The target was the copper-sensing transcriptional repressor CsoR from Actinomycetota.

Target sequence: MDIPQSELADVIKRLKRVEGQIGGIVRMIEDGRDCSAVVTQLAAASKALSKAGFAVVSTGMRYCSTSEDGKARELDLRELERLFLSLA

Starting antibody Fv, with heavy (HC) and light (LC) chains each numbered sequentially: VH: QVQLQESGPGLVKPSQTLSLTCTVSGYSITSGGSWNWIRQHPGKGLEWIGYIAGSGSTHYNPSLKSRVTISRDTSKNQFSLKLSSVTAADTAVYYCARWDDKDWYWGQGTLVTVSS VL: DVVMTQSPLSLPVTLGQPASISCRSSQSLSHDDGVAMLEWFQQRPGQSPRLLIYGASSRASGVPDRFSGSGSGTDFTLKISRVEAEDVGVYYCYQPQFSPPTFGQGTKLEIK

Structure prediction before any mutation:
């Protein structure tokens, strides 16, 4: 399944936010900041990454639903469902 | 107890490399923590440049990454900033700083002017 | 980058009166279970910055209790309950939570 980069702009923004958050976590660890704060930020980063993955799946479902080829659409939607369930 | 002090030339010509050193006393720079460079533009706000960790790992602001090198001399307990290809926009007060146990420790700051 | 926007940028205050400085982040600094890692610095004329508040609301060592921080998500406030002459200077909010860490533009507090 090929999704144009323009359809994934929101995903890229979400991933860039996660990248910044991970950099902040590394610095917190190197600073010796409170352990519970580090774990909380790790949990937040993990959740944000899952949301980015969900955004890929959601974008793929939208792109497939506008396809003229119903057979290819059905196969792609089954794969997207499986990927969605792996994120949950 | 940790003390930081910046040193280096106060005047740098355009296109040259700005070079500053932070001398640290009261704590070893290899024992942990992050050892930061932060600058303050005239009449403007503060900007984080980057840090070197106690491990020697370096981390830079993406906006400056292509021009910045932070290094250390563990035998002198010093860490240093080099900023290449400077312009008037790099005129600022440069600080070294570190976080330790719910507080920030800053050097006095040193003004670097980029002018012909 | 997380943009930190302060208001007002200039704050004339009468001695003994309260002062309030706002800081807004372009991304949320809080999550359901987390404390925002928002910090406030004071810079008196001719001096290096000094930490006032960390974790949005915790005072750093030696900071008078007339300073307080509050807020969550994208909206944070520094309050001075009674402004004193020594409080003149520039105040910055700062987030170390996302790399690169970023500062607000600063708020200049003056006695009128």
């Amino acid at each position: 399944m090929d999704i144009p980069q323009s359809e994934l702009a929101d995903v890229i923004k979400r991933l860039k936010r996660v990248e910044g958050q991970i950099g902040g976590i590394v610095r917190m660890i190197e600073d010796g900041r409170d352990c519970s704060a580090v774990v909380t930020q790790l949990a937040a980063a993990s959740k944000a990454l899952s949301k980015a993955g969900f955004a890929v799946v959601s974008t793929g479902m939208r792109y497939c639903s506008t396809s003229e080829d119903g057979k290819a659409r059905e196969l792609d939607l089954r794969e997207l469902e499986r990927l969605f369930l792996s994120l949950a | 107890q940790v003390q930081l002090q910046e040193s280096g030339p106060g005047l740098v010509k355009p296109s040259q490399t700005l070079s500053l050193t932070c001398t640290v006393s009261g704590y070893s720079i290899t024992s942990g923590g992050s050892w930061n460079w932060i600058r303050q533009h005239p009449g403007k706000g503060l900007e984080w440049i980057g840090y070197i960790a106690g491990s020697g790992s370096t981390h830079y602001n993406p906006s400056l990454k292509s021009r910045v090198t932070i290094s250390r001399d563990t035998s002198k307990n010093q860490f240093s900033l080099k900023l290449s290809s400077v312009t008037a926009a790099d005129t600022a007060v440069y600080y070294c700083a570190r976080w330790d146990d719910k507080d920030w420790y800053w050097g006095q700051g040193t003004l670097v002017t980029v002018s012909s | 980058d997380v943009v930190m926007t302060q208001s007002p940028l200039s704050l004339p205050v009468t001695l003994g009166q309260p002062a309030s400085i706002s800081c807004r982040s372009s991304q949320s600094l809080s999550h359901d279970d987390g404390v925002a890692m928002l910090e406030w610095f004071q810079q008196r004329p001719g001096q290096s910055p000094r930490l006032l508040i960390y974790g949005a609301s915790s005072r750093a060592s030696g900071v008078p209790d007339r300073f307080s921080g509050s807020g969550s998500g994208t909206d944070f406030t520094l309050k001075i309950s009674r402004v004193e002459a020594e409080d003149v200077g520039v105040y910055y909010c700062y987030q170390p939570q996302f790399s690169p860490p970023t500062f607000g533009q600063g708020t200049k507090l003056e006695i009128k």

All structures and effects on binding described here were computed, and none was measured in a laboratory.

## Round 1: LC P96→L

LC P96, in CDR-L3, hydrogen-bonded through its backbone to target R27. As for its mutation to leucine, the binder ended up with better predicted binding and became the incumbent.

The leucine lay against R27, while HC N36 gained a hydrogen bond to that arginine and the LC V35 backbone gained one to target Q41. Leucine probably suited the aliphatic stem of R27, and removing proline may also have let the loop resettle.

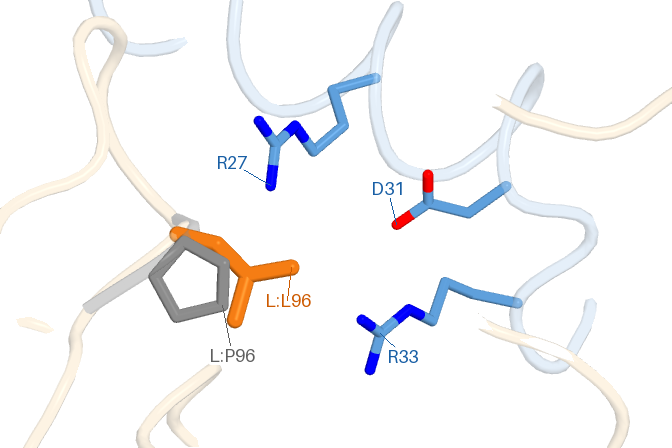
LC P96→L beside target R27, D31 and R33, with the old side chain gray, the new one orange and target residues blue. These views use one predicted model apiece and draw its polar contacts as dashes; a bond that most other predictions lack is treated as absent in the text.

## Round 2: LC G34→A + LC Q97→T

LC G34, in CDR-L1, grazed target T40, while LC Q97, in CDR-L3, rested against target Q41 and hydrogen-bonded to it. There was reason to expect stronger binding from this pair, and both mutations were carried forward.

The alanine sat against T40 and Q41, whereas the threonine only brushed target G20, Q21, G24 and Q41. LC H31 gained a hydrogen bond to target R17. The added methyl may have filled a gap, but neither mutation could be credited alone.

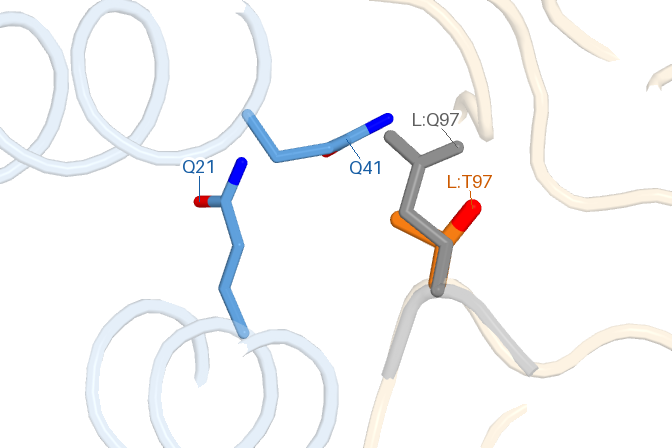
LC Q97→T beside target Q21 and Q41.

## Round 3: LC V35→I

Here the mutation fell on LC V35, in CDR-L1, whose backbone hydrogen-bonded to target Q41. Predicted binding was enhanced by isoleucine, and this variant became the incumbent.

Isoleucine kept the backbone bond and added packing against target A37 and T40. LC D32 settled against target A44 and K51, switching its salt bridge from target K47 to K51. LC Q27 lost its hydrogen bond to target R17, and LC H31 its packing with A44. The extra carbon plausibly improved the loop's fit along the helix.

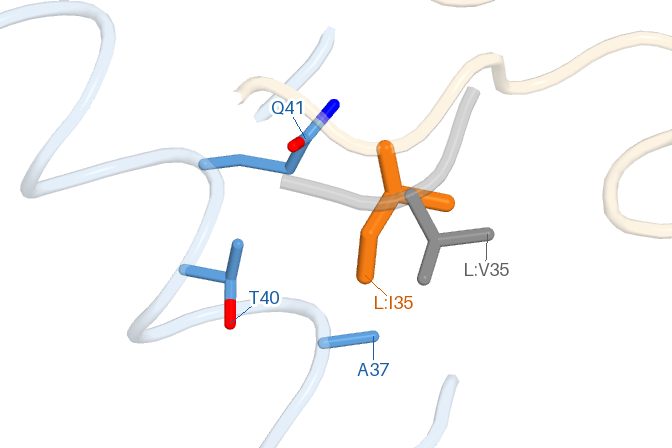
LC V35→I beside target A37, T40 and Q41.

## Round 4: HC Y51→A + LC A34→S

HC Y51, in CDR-H2, lay across target R27 and E30 and hydrogen-bonded to E30. LC A34 now only skimmed target Q41 and A44. Relative to the incumbent, the double mutant was predicted to bind far worse, and it was dropped.

No reliable pose emerged. Losing the tyrosine's ring and hydroxyl seemed the likelier cause, although the serine's share could not be separated.

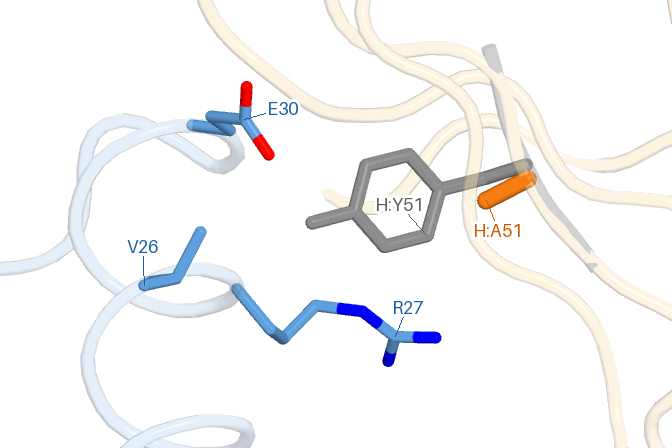
HC Y51→A, with the variant superposed on the earlier design's pose, beside target V26, R27 and E30.

## Round 5: HC G33→E

HC G33, in CDR-H1, made glancing contact with target E30. In the modelled complex, glutamate was a strongly affinity-reducing change and was not kept.

It only grazed target E30 and D31, but an acid beside these carboxylates probably met repulsion. LC D32 lost its packing with target A44 and K51 and its salt bridge, although LC Q27 and A34 regained contacts with target R17 and T40, respectively.

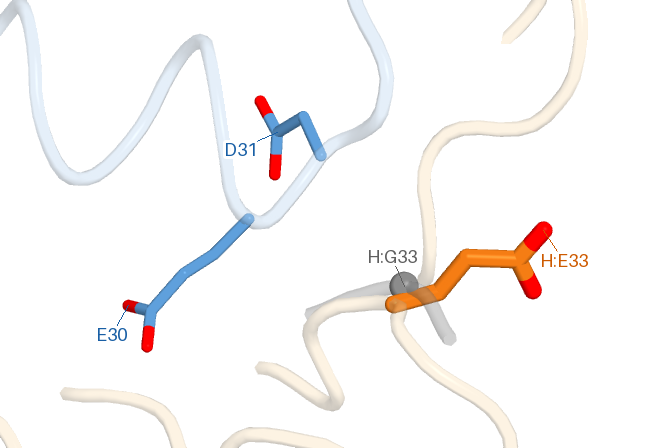
HC G33→E beside target E30 and D31.

## Round 6: HC S34→H + LC H31→A

HC S34, in CDR-H1, hydrogen-bonded to target D31 and, backbone to backbone, to target E30. LC H31, in CDR-L1, lightly touched target R17, A44 and K51. The two mutations were modelled together and appeared to impair binding severely, so the incumbent stood.

The variant could not be placed with confidence. Histidine may have been too bulky for the serine's site, though removing the LC imidazole could also have mattered.

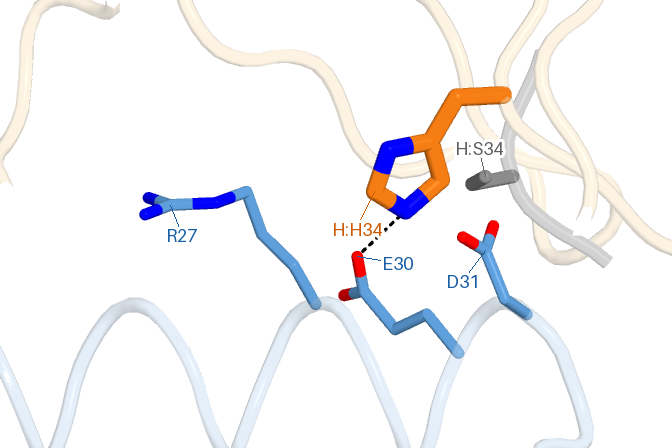
HC S34→H beside target R27, E30 and D31.

## Round 7: LC I35→R

LC I35 rested on target A37 and T40, with its backbone bonded to target Q41. As for arginine here, the binder ended up with worse predicted binding and was set aside.

The backbone bond survived, but the side-chain packing did not. LC A34 closed onto T40 and Q41, while LC D32 lost its packing against target A44, K47 and K51. A long, charged side chain apparently could not replace a compact hydrophobic one.

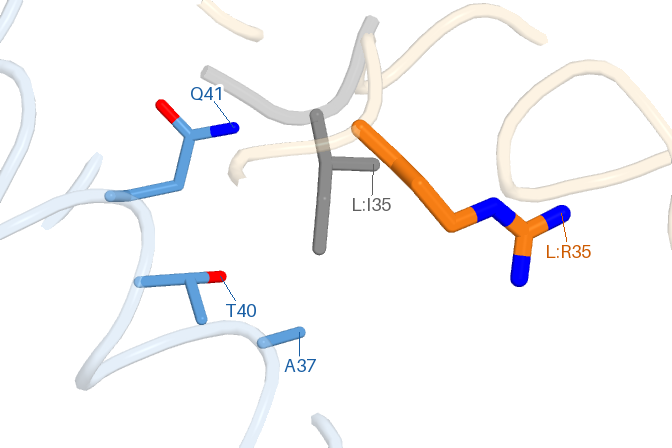
LC I35→R beside target A37, T40 and Q41.

## Round 8: HC S55→A

HC S55, in CDR-H2, just reached target E30. There was reason to expect neither stronger nor weaker binding with alanine, and the incumbent stayed.

The alanine had no persistent target contact, while HC S57 gained a hydrogen bond to E30. The lost hydroxyl seemed dispensable, perhaps because the nearby serine compensated.

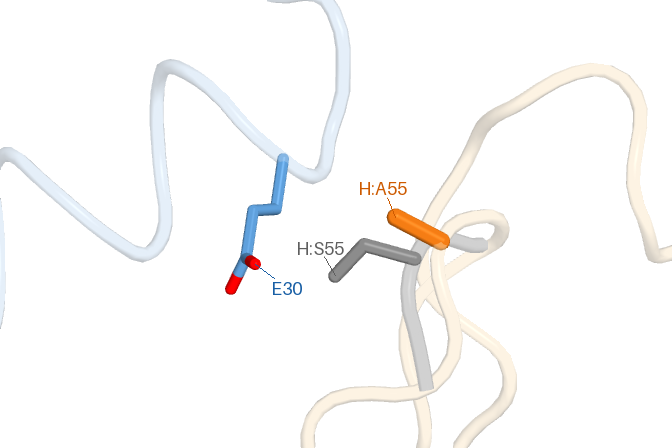
HC S55→A beside target E30.

## Round 9: HC G33→A

Here alanine was examined at HC G33, the glycine skimming target E30. Computed binding was essentially unaffected, and glycine was retained.

The alanine formed a backbone-to-backbone hydrogen bond with E30. Since a methyl was tolerated, the glutamate's penalty probably came from its charge or length rather than a need for glycine.

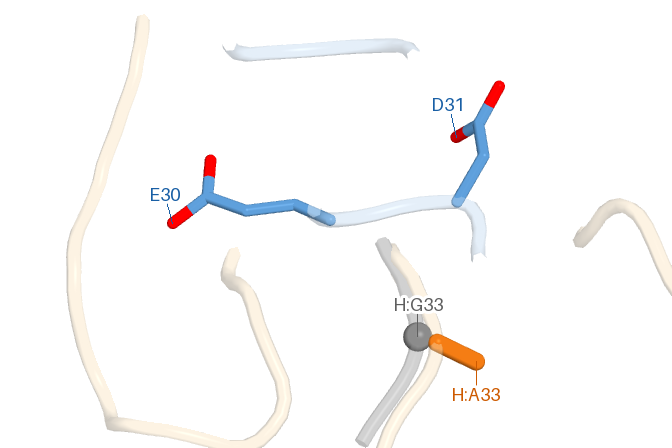
HC G33→A beside target E30 and D31.

## Round 10: LC I35→W

Tryptophan replaced LC I35, which contacted target A37, T40 and Q41. Relative to the incumbent, it was expected to bind worse and was discarded.

It kept the A37 contact but lost the T40 packing and the backbone bond to Q41. LC D32 again lost its packing, although LC H31 and L96 settled against target A44 and R27, respectively. The indole was probably too large to let CDR-L1 sit as before.

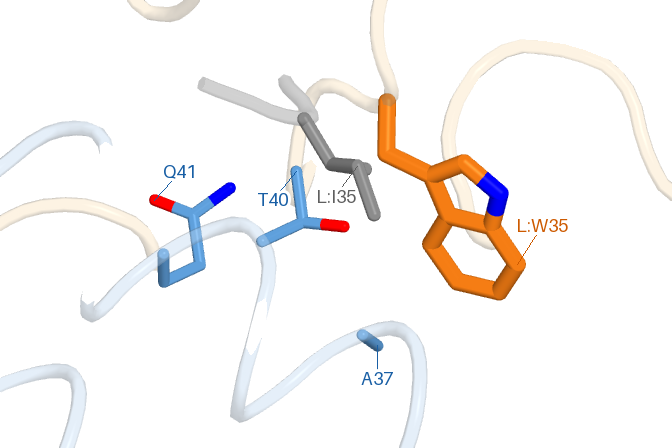
LC I35→W beside target A37, T40 and Q41.

## Round 11: LC Y94→L

LC Y94, in CDR-L3, had marginal contact with target R27. In the predicted complex, leucine was a roughly affinity-neutral change and was not adopted.

It made no lasting target contact. HC S34 gained a hydrogen bond to R27, and HC H59 lost one to target E30. The aromatic ring seemed to contribute little.

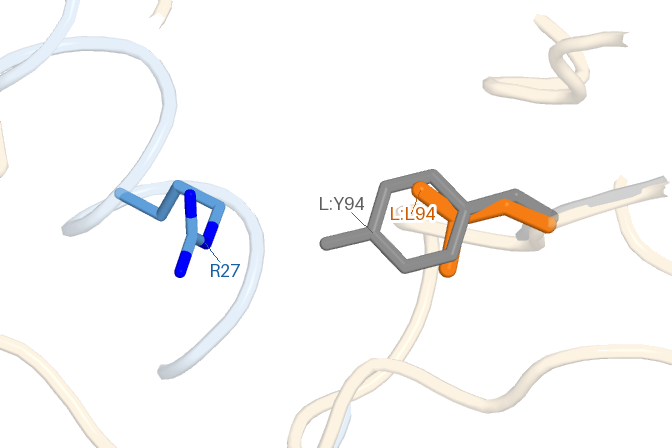
LC Y94→L beside target R27.

## Round 12: LC I35→V + LC Y94→K

LC I35, seated on target A37 and T40, reverted to valine, while LC Y94, at the edge of target R27, became lysine. When modelled, the pair appeared to impair binding, and neither was kept.

Valine retained only the backbone bond to target Q41, and lysine put a positive charge near R27. LC D32 lost its hold on target A44 and K51, though LC A34 and L96 gained packing. Round 3 had already favored isoleucine over valine, so any added cost from charge repulsion remained uncertain.

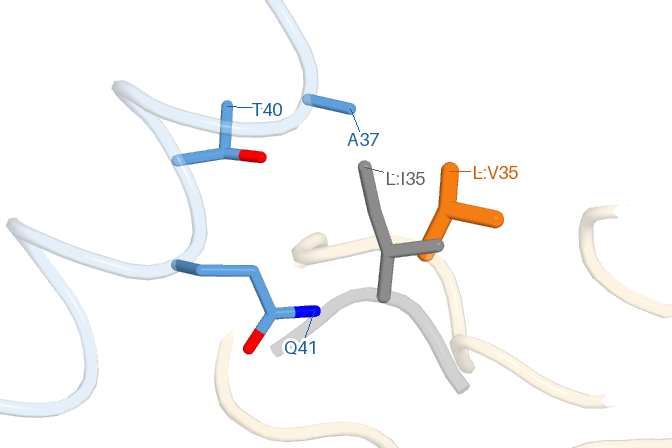
LC I35→V beside target A37, T40 and Q41.

## Round 13: HC S34→K

HC S34, hydrogen-bonded to target E30 and D31, was now mutated alone. With lysine, the binder ended up far worse in predicted binding, and serine stayed.

The complex had no trustworthy pose. Although lysine might complement those acids, this result and round 6 suggested that the site required a small side chain.

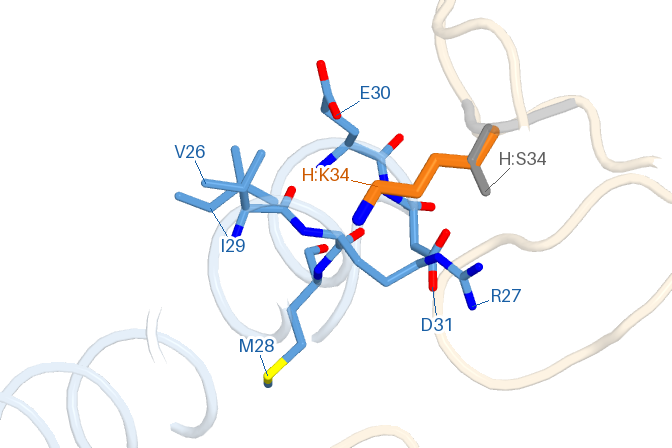
HC S34→K, with the variant superposed on the earlier design's pose, beside target V26 through D31.

## Round 14: HC W104→D

HC W104, in CDR-H3, only brushed target R27 and R33. There was reason to expect much weaker binding with aspartate, so it was rejected.

The aspartate made no consistent target contact, but such a small loss did not explain the drop. The tryptophan may have supported the loop or the pairing of HC with LC.

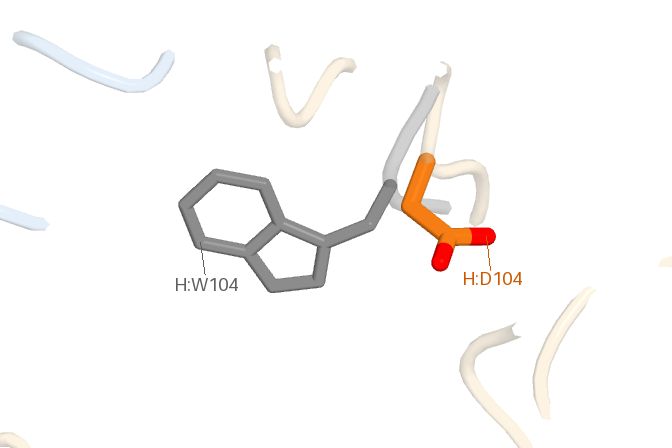
HC W104→D, with the old binder superposed on the new pose and no target residue near enough to draw.

## Round 15: LC L96→F

Here phenylalanine was examined at LC L96, which in the incumbent lightly contacted target G24, R27, D31 and R33. Predicted binding was diminished, and leucine remained.

The ring pressed against target R27, M28 and R33, and LC Q27 regained its bond to target R17. However, LC D32 and I35 lost packing with target K51 and A37, respectively, and LC D33 lost its salt bridge to target K47. The added bulk may have shifted CDR-L1 out of position.

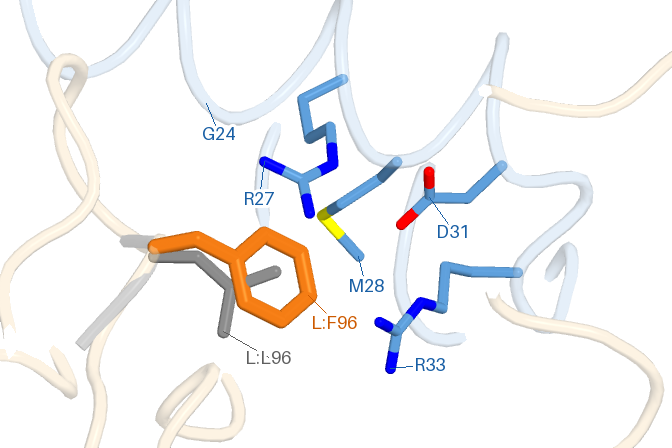
LC L96→F beside target G24, R27, M28, D31 and R33.

## Round 16: HC S57→G

HC S57, in CDR-H2, sat at the fringe of target E30. Relative to the incumbent, the glycine variant was predicted to bind worse and was dropped.

Glycine had no stable target contact, and LC D32 left target A44 and K51 for a salt bridge with target K47. A looser CDR-H2 was conceivable, but the local contacts did not explain that distant shift.

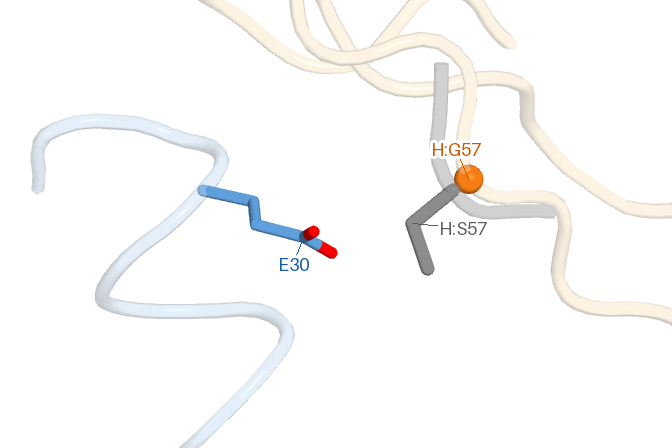
HC S57→G beside target E30.

## Round 17: LC T97→F

LC T97 skimmed target G20, Q21, G24 and Q41. In the computed complex, phenylalanine was an affinity-reducing change, and threonine was kept.

The ring lay against Q21 and Q41, but LC D32 lost its packing with target A44 and K51 and its salt bridge. As at LC position 96, a larger CDR-L3 residue seemed to gain contact at the expense of CDR-L1.

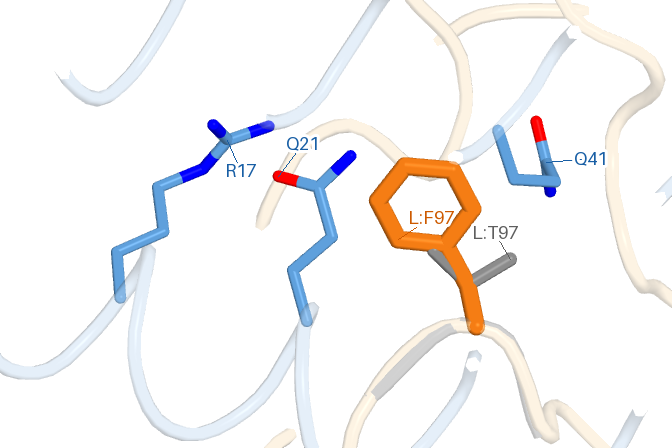
LC T97→F beside target R17, Q21 and Q41.

## What the predictions favored

The best design came from round 3 and carried LC G34→A + V35→I + P96→L + Q97→T. It was predicted to bind far better than the start, with moderate confidence in the modelled interface.

Final sequence: VH: QVQLQESGPGLVKPSQTLSLTCTVSGYSITSGGSWNWIRQHPGKGLEWIGYIAGSGSTHYNPSLKSRVTISRDTSKNQFSLKLSSVTAADTAVYYCARWDDKDWYWGQGTLVTVSS VL: DVVMTQSPLSLPVTLGQPASISCRSSQSLSHDDAIAMLEWFQQRPGQSPRLLIYGASSRASGVPDRFSGSGSGTDFTLKISRVEAEDVGVYYCYQLTFSPPTFGQGTKLEIK

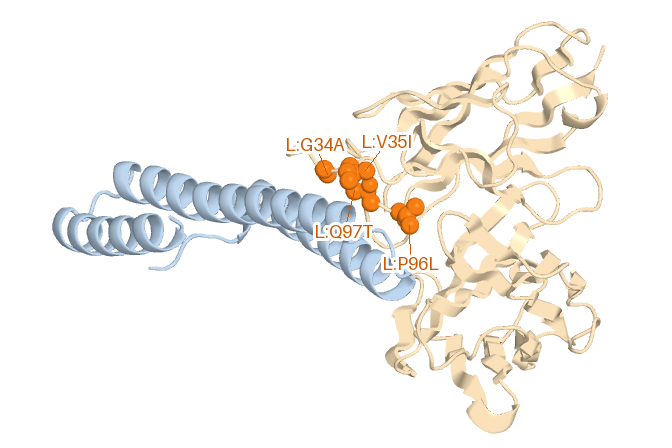
The whole final complex, with the target pale blue, the binder pale orange and side chains that differ from the start as orange spheres.

Along target A37 to K51, the predictions favored a branched hydrophobe at LC position 35, with isoleucine ahead of valine, arginine and tryptophan. The acidic LC D32 and D33 paired with target K51 and K47, and many variants with weaker predicted binding disturbed LC D32. Leucine was preferred at LC position 96, and the small LC A34 and T97 were favored as a pair. LC M37 and E39 against target R33, and LC F98 and S99 around target G20, also carried the interface but were never varied.

Around target R27, E30 and D31, the predictions favored keeping the small, polar HC S34 and probably the aromatic HC Y51, supported by HC N36, A53, H59 and W99. They also favored retaining HC W104 despite its slight contact. They argued against glutamate at HC position 33, large residues at HC position 34, glycine at HC position 57 and phenylalanine at LC position 96 or 97.